# Side-chain swaps in a minibinder for a thioredoxin family protein

The target is a thioredoxin family protein from Planctomycetota.

Target sequence: MCGAQQSTSRSELPKIGDKAPGWTDLAGTDGKKHSLAALKDQDVIVVCFTCNTCPYAVDYEDRLVALHRKYTDSGQKVRLIAINANTVPGDRMEDMQKRAKDKEFKFSYLWDETQDVARKWGAIYTPEFFVLNKERKIIYRGAMDDSTRAKDVKVKHVELAVEAALAGKTPEVTKTGARGCAIRFKRRRR

Starting binder: SAEELADRILNFLERILEPLGYYPPRRRNDDDDDDDDEDEEIYQRLVDAYNALRRIQYALRKRYQ

Modelled complex:
């Protein structure tokens, strides 16, 4: 079969234990461009695919702010990066900037306008989380925790993965199903 | 409950959506692949339906909490 010029296929998407794909020069709500490589001095990276217009993603925003307070504001070498891959009205940069201001996001909120990052990562849902260790291997992928309702949370999957990574370990649970809206990828073609 | 039924329907749609979402997004460099165009259109319609149902589930959750 011809396989000579396969640049990307679904079977090549990153798995637990693989090095995460990077991103370069994504526009942030802070008016700056952001690249994963610029975070090389951090021990743990938490990546959240999210957006403004998914009500489940919005319900997690307070938990994102709390995660930043617990692990970044505390002075630990952990960074939370939120990435929006939607491009519909309500999910554009000016909307993202307003949301970040209104909710006081202190973590980076980046626009994957081309959707190339979401496609390379195999991200499907908002919110959907990836936790990267110091080598930028994916040690967890899935939901933030075990309930879409904050009051019902019993297991904080992302925090357990962050703690494992800070200890140089892999979390006991490495994969869960994310729940929320599906990312609205643009139709390809013409 | 209505919320639980919505959850079951969404879980079923996820079982369809996830295999389609694992097709690698790629830039097409030829135009003769009609099956891929049909698969992409089915994906888009499934995503729109899934998101509509997820929003209905959200509204049901808020109503019956």
């Amino acid at each position: 079969m011809c396989g000579a010029q396969q640049s990307t296929s679904r079977s090549e998407l990153p798995k637990i234990g693989d090095k995460a794909p990077g991103w370069t020069d994504l526009a942030g709500t802070d008016g700056k461009k952001h690249s994963l490589a610029a975070l090389k001095d951090q021990d743990v990276i938490v990546v959240c695919f999210t957006c403004n217009t998914c009500p489940y993603a919005v319900d997690y925003e307070d938990r994102l702010v709390a995660l930043h307070r617990k692990y970044t504001d505390s002075g630990q070498k952990v960074r939370l990066i939120a990435i929006n891959a939607n491009t519909v009205p309500g999910d554009r940069m000016e909307d993202m900037q307003k949301r970040a201001k209104d909710k006081e996001f202190k973590f980076s909120y980046l626009w994957d306008e081309t959707q190339d990052v979401a496609r390379k990562w195999g991200a499907i849902y908002t919110p959907e989380f990836f936790v990267l260790n110091k080598e930028r291997k994916i040690i967890y992928r899935g939901a933030m925790d075990d309930s879409t309702r904050a009051k019902d949370v019993k297991v904080k999957h992302v925090e357990l993965a962050v703690e494992a990574a800070l200890a140089g370990k892999t979390p006991e649970v490495t994969k869960t199903g994310a729940r929320g809206c599906a990312i609205r990828f643009k139709r390809r073609r013409r | 409950s209505a919320e639980e039924l919505a959850d079951r329907i969404l879980n079923f749609l996820e079982r369809i959506l996830e295999p389609l979402g694992y097709y690698p997004p790629r830039r097409r460099n030829d135009d003769d692949d009609d099956d891929d165009d049909e698969d992409e259109e089915i994906y888009q319609r499934l995503v729109d339906a899934y998101n509509a149902l997820r929003r209905i589930q959200y509204a049901l959750r808020k109503r019956y909490q």

All structures and binding outcomes here are computer predictions, not measurements.

## The binder's second helix

Trial 1. The binder's Gln57 hydrogen-bonds to target Tyr56. Would Gln57Glu make a stronger or a weaker candidate?

Prediction: Neither; it seems equivalent. Glu57 keeps the bond and pairs with target Arg179, but binder Arg61 loses its salt bridge to target Asp59, perhaps offsetting the gain. The starting binder remains the working design.

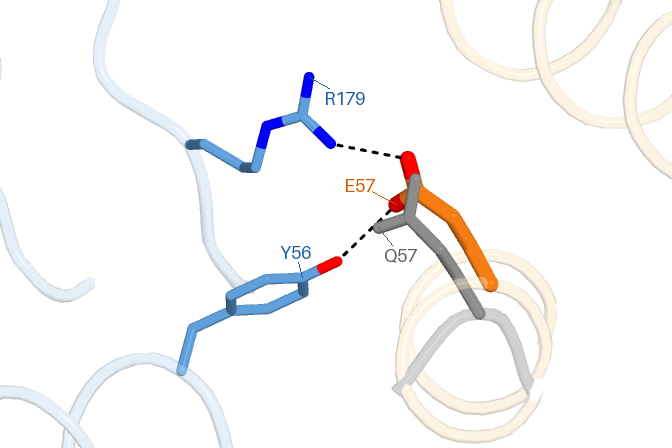
Gln57Glu beside target Tyr56 and Arg179, with the old side chain gray, the new one orange and target residues blue. Dashes in these pictures mark polar contacts in a single prediction; the text counts only contacts that most of the models share.

Trial 2. The binder's Glu40 rests against target Arg187. How does affinity change with Glu40Ala?

Prediction: Affinity rises. Ala40 still touches Arg187 and the binder shifts its position, though the contacts do not explain the gain. Ala40 joins the working design.

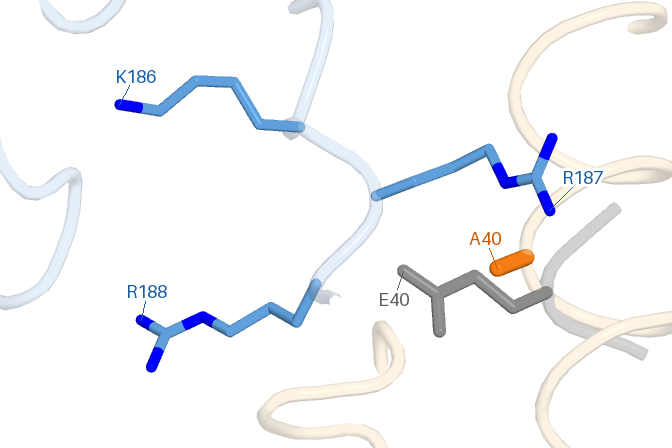
Glu40Ala with target Lys186, Arg187 and Arg188.

Trial 3. The binder's Arg61 lies against target Tyr56, Thr148 and Arg149, hydrogen-bonds to Thr148 and forms a salt bridge with Asp59. Does Arg61Lys damage the interface?

Prediction: Yes, binding likely suffers. Lys61 loses these contacts and sits near the like charge of target Arg179. Positive charge alone seems insufficient: arginine's broad, flat tip can bond to several partners at once. Arg61 stays.

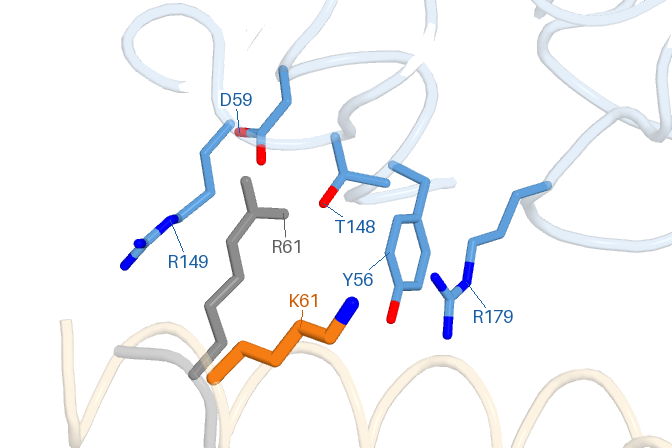
Arg61Lys with target Tyr56, Asp59, Thr148, Arg149 and Arg179.

Trial 4. The binder's Arg54 lies on target Tyr56, Gly180 and Cys181 and bonds to the Gly180 backbone, close to positive Arg179. Does the binder bind better with Arg54Glu?

Prediction: No, far worse. Glu54 bonds to Tyr56 but loses Cys181 and the backbone bond, while binder Tyr50 also loses its bond to Gly180. Snug packing probably matters more here than relieving repulsion. The swap is dropped.

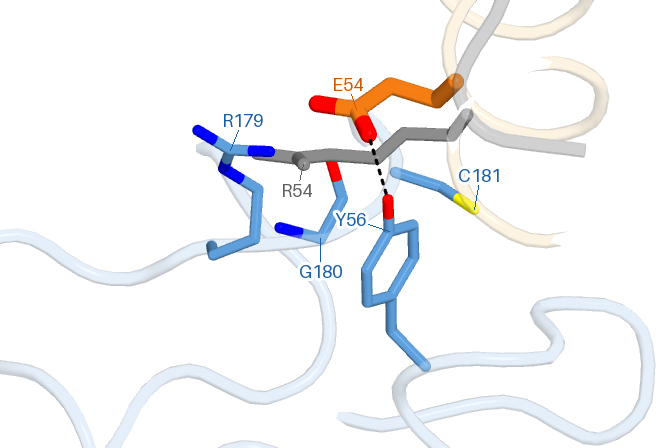
Arg54Glu with target Tyr56, Arg179, Gly180 and Cys181.

Trial 5. The binder's Tyr50 covers target Tyr125, Cys181 and Ala182 and hydrogen-bonds to the Gly180 backbone. Is Tyr50Ala worth making?

Prediction: Probably not; binding falls sharply. Ala50 has no lasting hold on the target, and the binder moves. A methyl group presumably cannot fill the space left by the ring. Tyr50 stays.

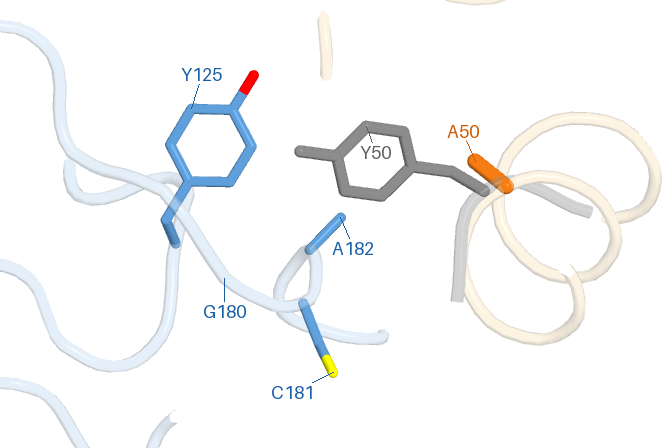
Tyr50Ala with target Tyr125, Gly180, Cys181 and Ala182.

Trial 6. The binder's Val47 nestles against target Ala182 and Arg184. What is the effect of Val47Glu?

Prediction: Strongly unfavourable. Glu47 trades that packing for a salt bridge with target Arg187 and a bond to the Phe185 backbone, which binder Gln44 loses as the binder shifts. The site seems to suit a compact nonpolar group, and Val47 stays.

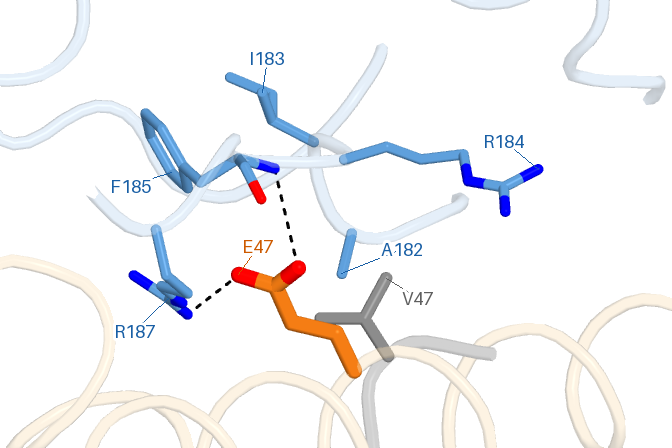
Val47Glu with target Ala182, Ile183, Arg184, Phe185 and Arg187.

Trial 7. The binder's Arg54 lies over target Tyr56, Gly180 and Cys181, while its Arg55 touches target Pro55 and bonds to the Thr53 backbone. Would Arg54Ile with Arg55His make a stronger or a weaker candidate?

Prediction: Stronger, it seems. Ile54 spans target Pro55, Tyr56, Gly180 and Cys181, and His55 still touches Pro55. Binder Leu10, Asn11 and Glu14 now engage target Arg179. Removing a nearby positive charge while preserving packing may help, though neither swap can be credited alone. Both enter the working design.

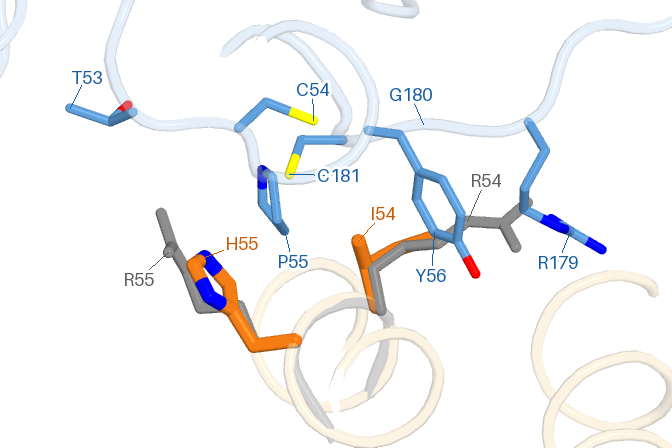
Arg54Ile and Arg55His with target Thr53, Cys54, Pro55, Tyr56, Arg179, Gly180 and Cys181.

## Both helices and the connecting loop

Trial 8. The binder's Glu18 leans on target Ile124 and Tyr125, bonding to the latter. Its Tyr58 meets target Pro55, Tyr56 and Asp59. How does affinity change with Glu18Asn and Tyr58His together?

Prediction: Affinity falls. His58 keeps the tyrosine's contacts, but the shorter Asn18 comes away from the target, and binder Leu17 leaves Tyr125. Position 18 is the likelier cause, although the pair cannot prove it. Neither is kept.

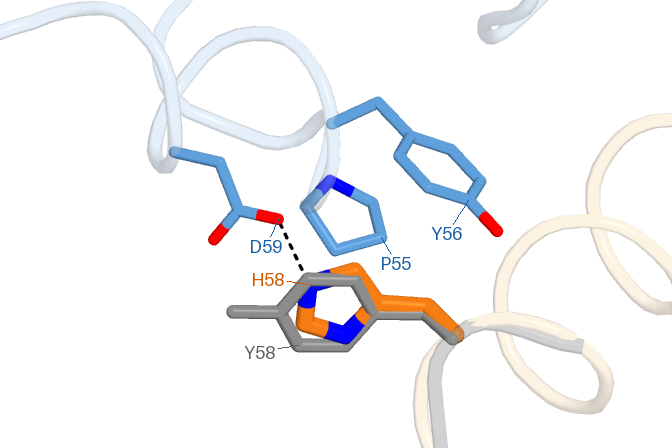
Tyr58His with target Pro55, Tyr56 and Asp59.

Trial 9. The binder's Asn29 sits in the loop without a stable target contact. Does Asn29Pro harm the interface?

Prediction: No, binding likely holds. Pro29 also stays clear of the target, so its rigid ring seems to matter little. The working design keeps Asn29.

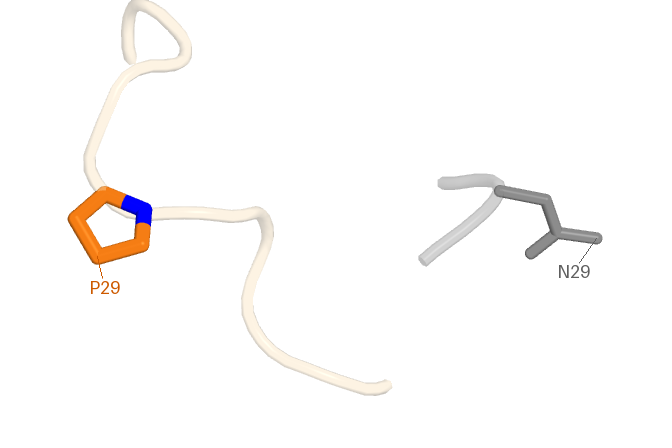
Asn29Pro, with the old binder laid onto the new pose and no target residue close enough to draw.

Trial 10. The binder's Gln57 still hydrogen-bonds to target Tyr56. Does the current working design bind better with Gln57Glu?

Prediction: No, worse. The salt bridge to target Arg179 forms again, but binder Glu14 and Leu17 stop packing against target Tyr125. A swap that was neutral earlier is now costly, apparently because different contacts are given up. Gln57 stays.

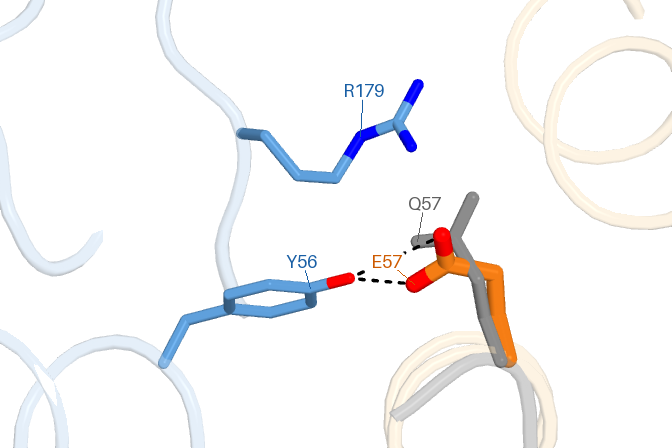
Gln57Glu with target Tyr56 and Arg179.

Trial 11. The binder's Asn11 hydrogen-bonds to target Arg179, while its loop residue Asp31 has no regular partner on the target. Is Asn11Ala with Asp31Ala worth making?

Prediction: Probably not; binding falls. Neither alanine holds the target, and the first helix loses packing against target Ile124 and Tyr125. The Arg179 bond may help position that helix, but the swaps come together. Both are dropped.

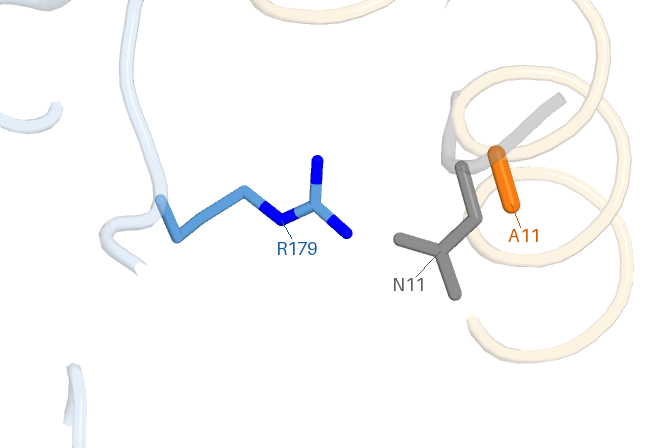
Asn11Ala with target Arg179.

Trial 12. The binder's Tyr50 covers target Tyr125, Cys181 and Ala182, and now bonds to Arg179 as well as the Gly180 backbone. What is the effect of Tyr50Phe?

Prediction: Unfavourable; binding suffers. Phe50 preserves the ring's packing but loses the hydrogen bonds, and the binder shifts. Together with the larger loss for alanine, this suggests that both ring and hydroxyl contribute. Tyr50 stays.

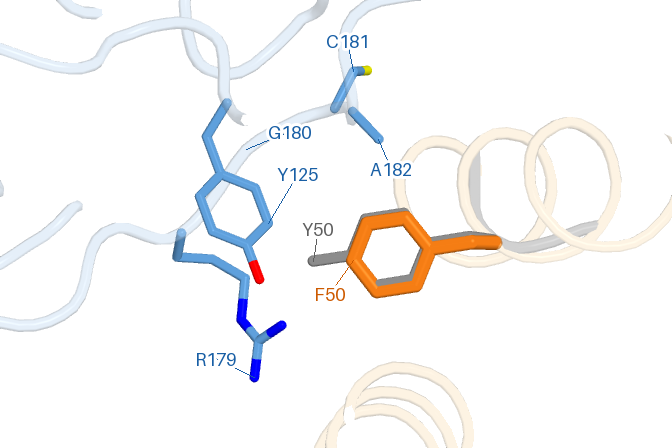
Tyr50Phe with target Tyr125, Arg179, Gly180, Cys181 and Ala182.

Trial 13. The binder's Asp31 makes no lasting target contact. Would Asp31Ala alone make a stronger or a weaker candidate?

Prediction: Neither; it seems equivalent. Ala31 also stays off the target, which points to Asn11Ala as the likely cause of the loss in trial 11. The working design is unchanged.

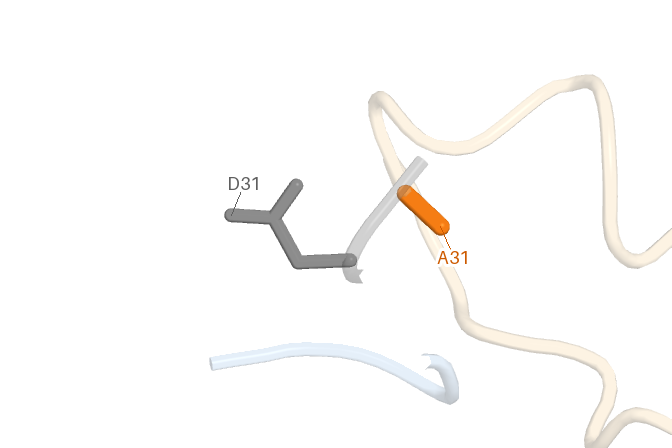
Asp31Ala, with the old binder laid onto the new pose and no target residue near enough to show.

Trial 14. The binder's Gly21, in the first helix, only grazes target Ile124 and Phe185. How does affinity change with Gly21Ala?

Prediction: Affinity holds steady. The added methyl group meets both nonpolar residues, but binder Tyr50 loses its bond to target Gly180 and binder Ile54 leaves target Pro55. These changes may cancel out. Gly21 stays.

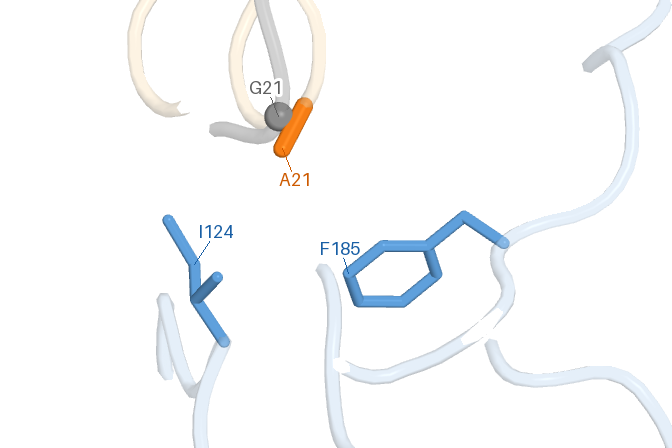
Gly21Ala with target Ile124 and Phe185.

Trial 15. The binder's Arg61 bonds to target Asp59 and Thr148 and lies against Tyr56 and the like-charged Arg149. Does Arg61Glu damage the interface?

Prediction: Yes, binding likely suffers. Glu61 bonds to Tyr56 and Thr148 and touches Arg149, but the Asp59 salt bridge is gone and the binder moves. As with lysine, arginine's combination of reach and bonding seems hard to replace. Arg61 stays.

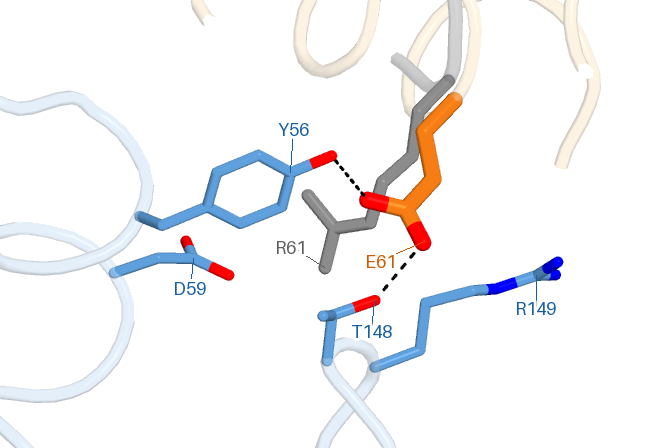
Arg61Glu with target Tyr56, Asp59, Thr148 and Arg149.

Trial 16. The binder's Glu18 rests on target Ile124 and Tyr125 and hydrogen-bonds to Tyr125. Does the binder bind better with Glu18Asp?

Prediction: No, worse. Asp18 keeps the charge and the bond but loses the packing. Asparagine is similarly short and lost that packing too, so glutamate's extra carbon probably matters. Glu18 stays.

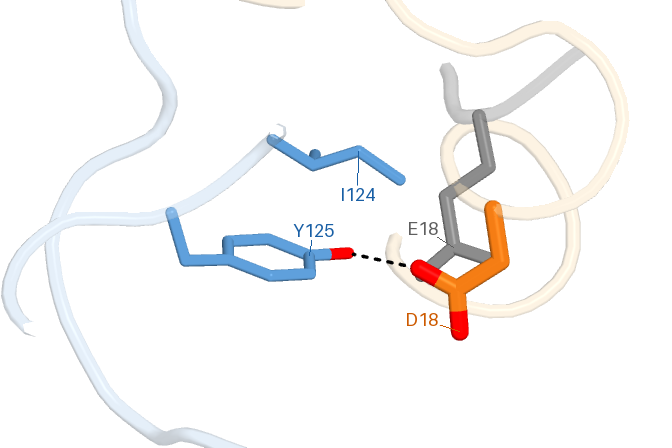
Glu18Asp with target Ile124 and Tyr125.

Trial 17. The binder's Tyr50 covers target Tyr125, Cys181 and Ala182 and bonds to Arg179 and Gly180. Its terminal Gln65 just brushes target Arg149 and Lys151. Is Tyr50Phe with Gln65Glu worth making?

Prediction: Probably not; binding falls. Glu65 gains a salt bridge to Arg149, but Phe50 again lacks the hydrogen bonds. Since Tyr50Phe alone is also unfavourable, the new bridge apparently cannot make up for the missing hydroxyl. Neither is kept.

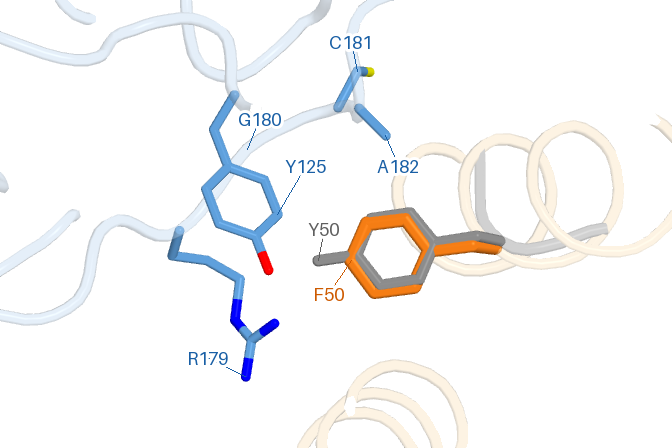
Tyr50Phe with target Tyr125, Arg179, Gly180, Cys181 and Ala182.

## What this target wants from a binder

The best design comes from trial 7 and carries Glu40Ala, Arg54Ile and Arg55His. It is predicted to bind far better than the start, with a confidently modelled interface.

Final binder: SAEELADRILNFLERILEPLGYYPPRRRNDDDDDDDDEDAEIYQRLVDAYNALIHIQYALRKRYQ

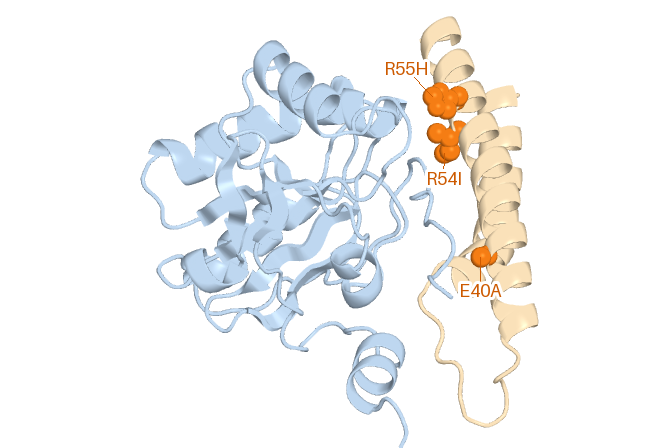
The final complex, with the target pale blue, the binder pale orange and side chains that differ from the start as orange spheres.

On the binder's second helix, the predictions favor compact, nonpolar Val47 against target Ala182 and Arg184, and both the ring and hydroxyl of Tyr50 beside target Tyr125 and Gly180. They favor Arg61 for reaching target Asp59 and Thr148. Ala40 is preferred to glutamate for unclear reasons, and nonpolar Ile54 with His55 is preferred as a pair over target Pro55.

On the first helix, they favor the full length of Glu18 against target Ile124 and Tyr125, and probably a hydrogen-bonding Asn11 facing target Arg179. The binder's loop positions 29 and 31 tolerate the swaps tried, as does position 21.

The predictions argue against shortening binder residues 18 or 50, replacing Arg61, or adding acids simply because this target face is rich in arginine. Glutamate at binder positions 47 and 54 is especially costly, and at 57 it is neutral at best. Here a new salt bridge seems a poor trade for close packing and established hydrogen bonds.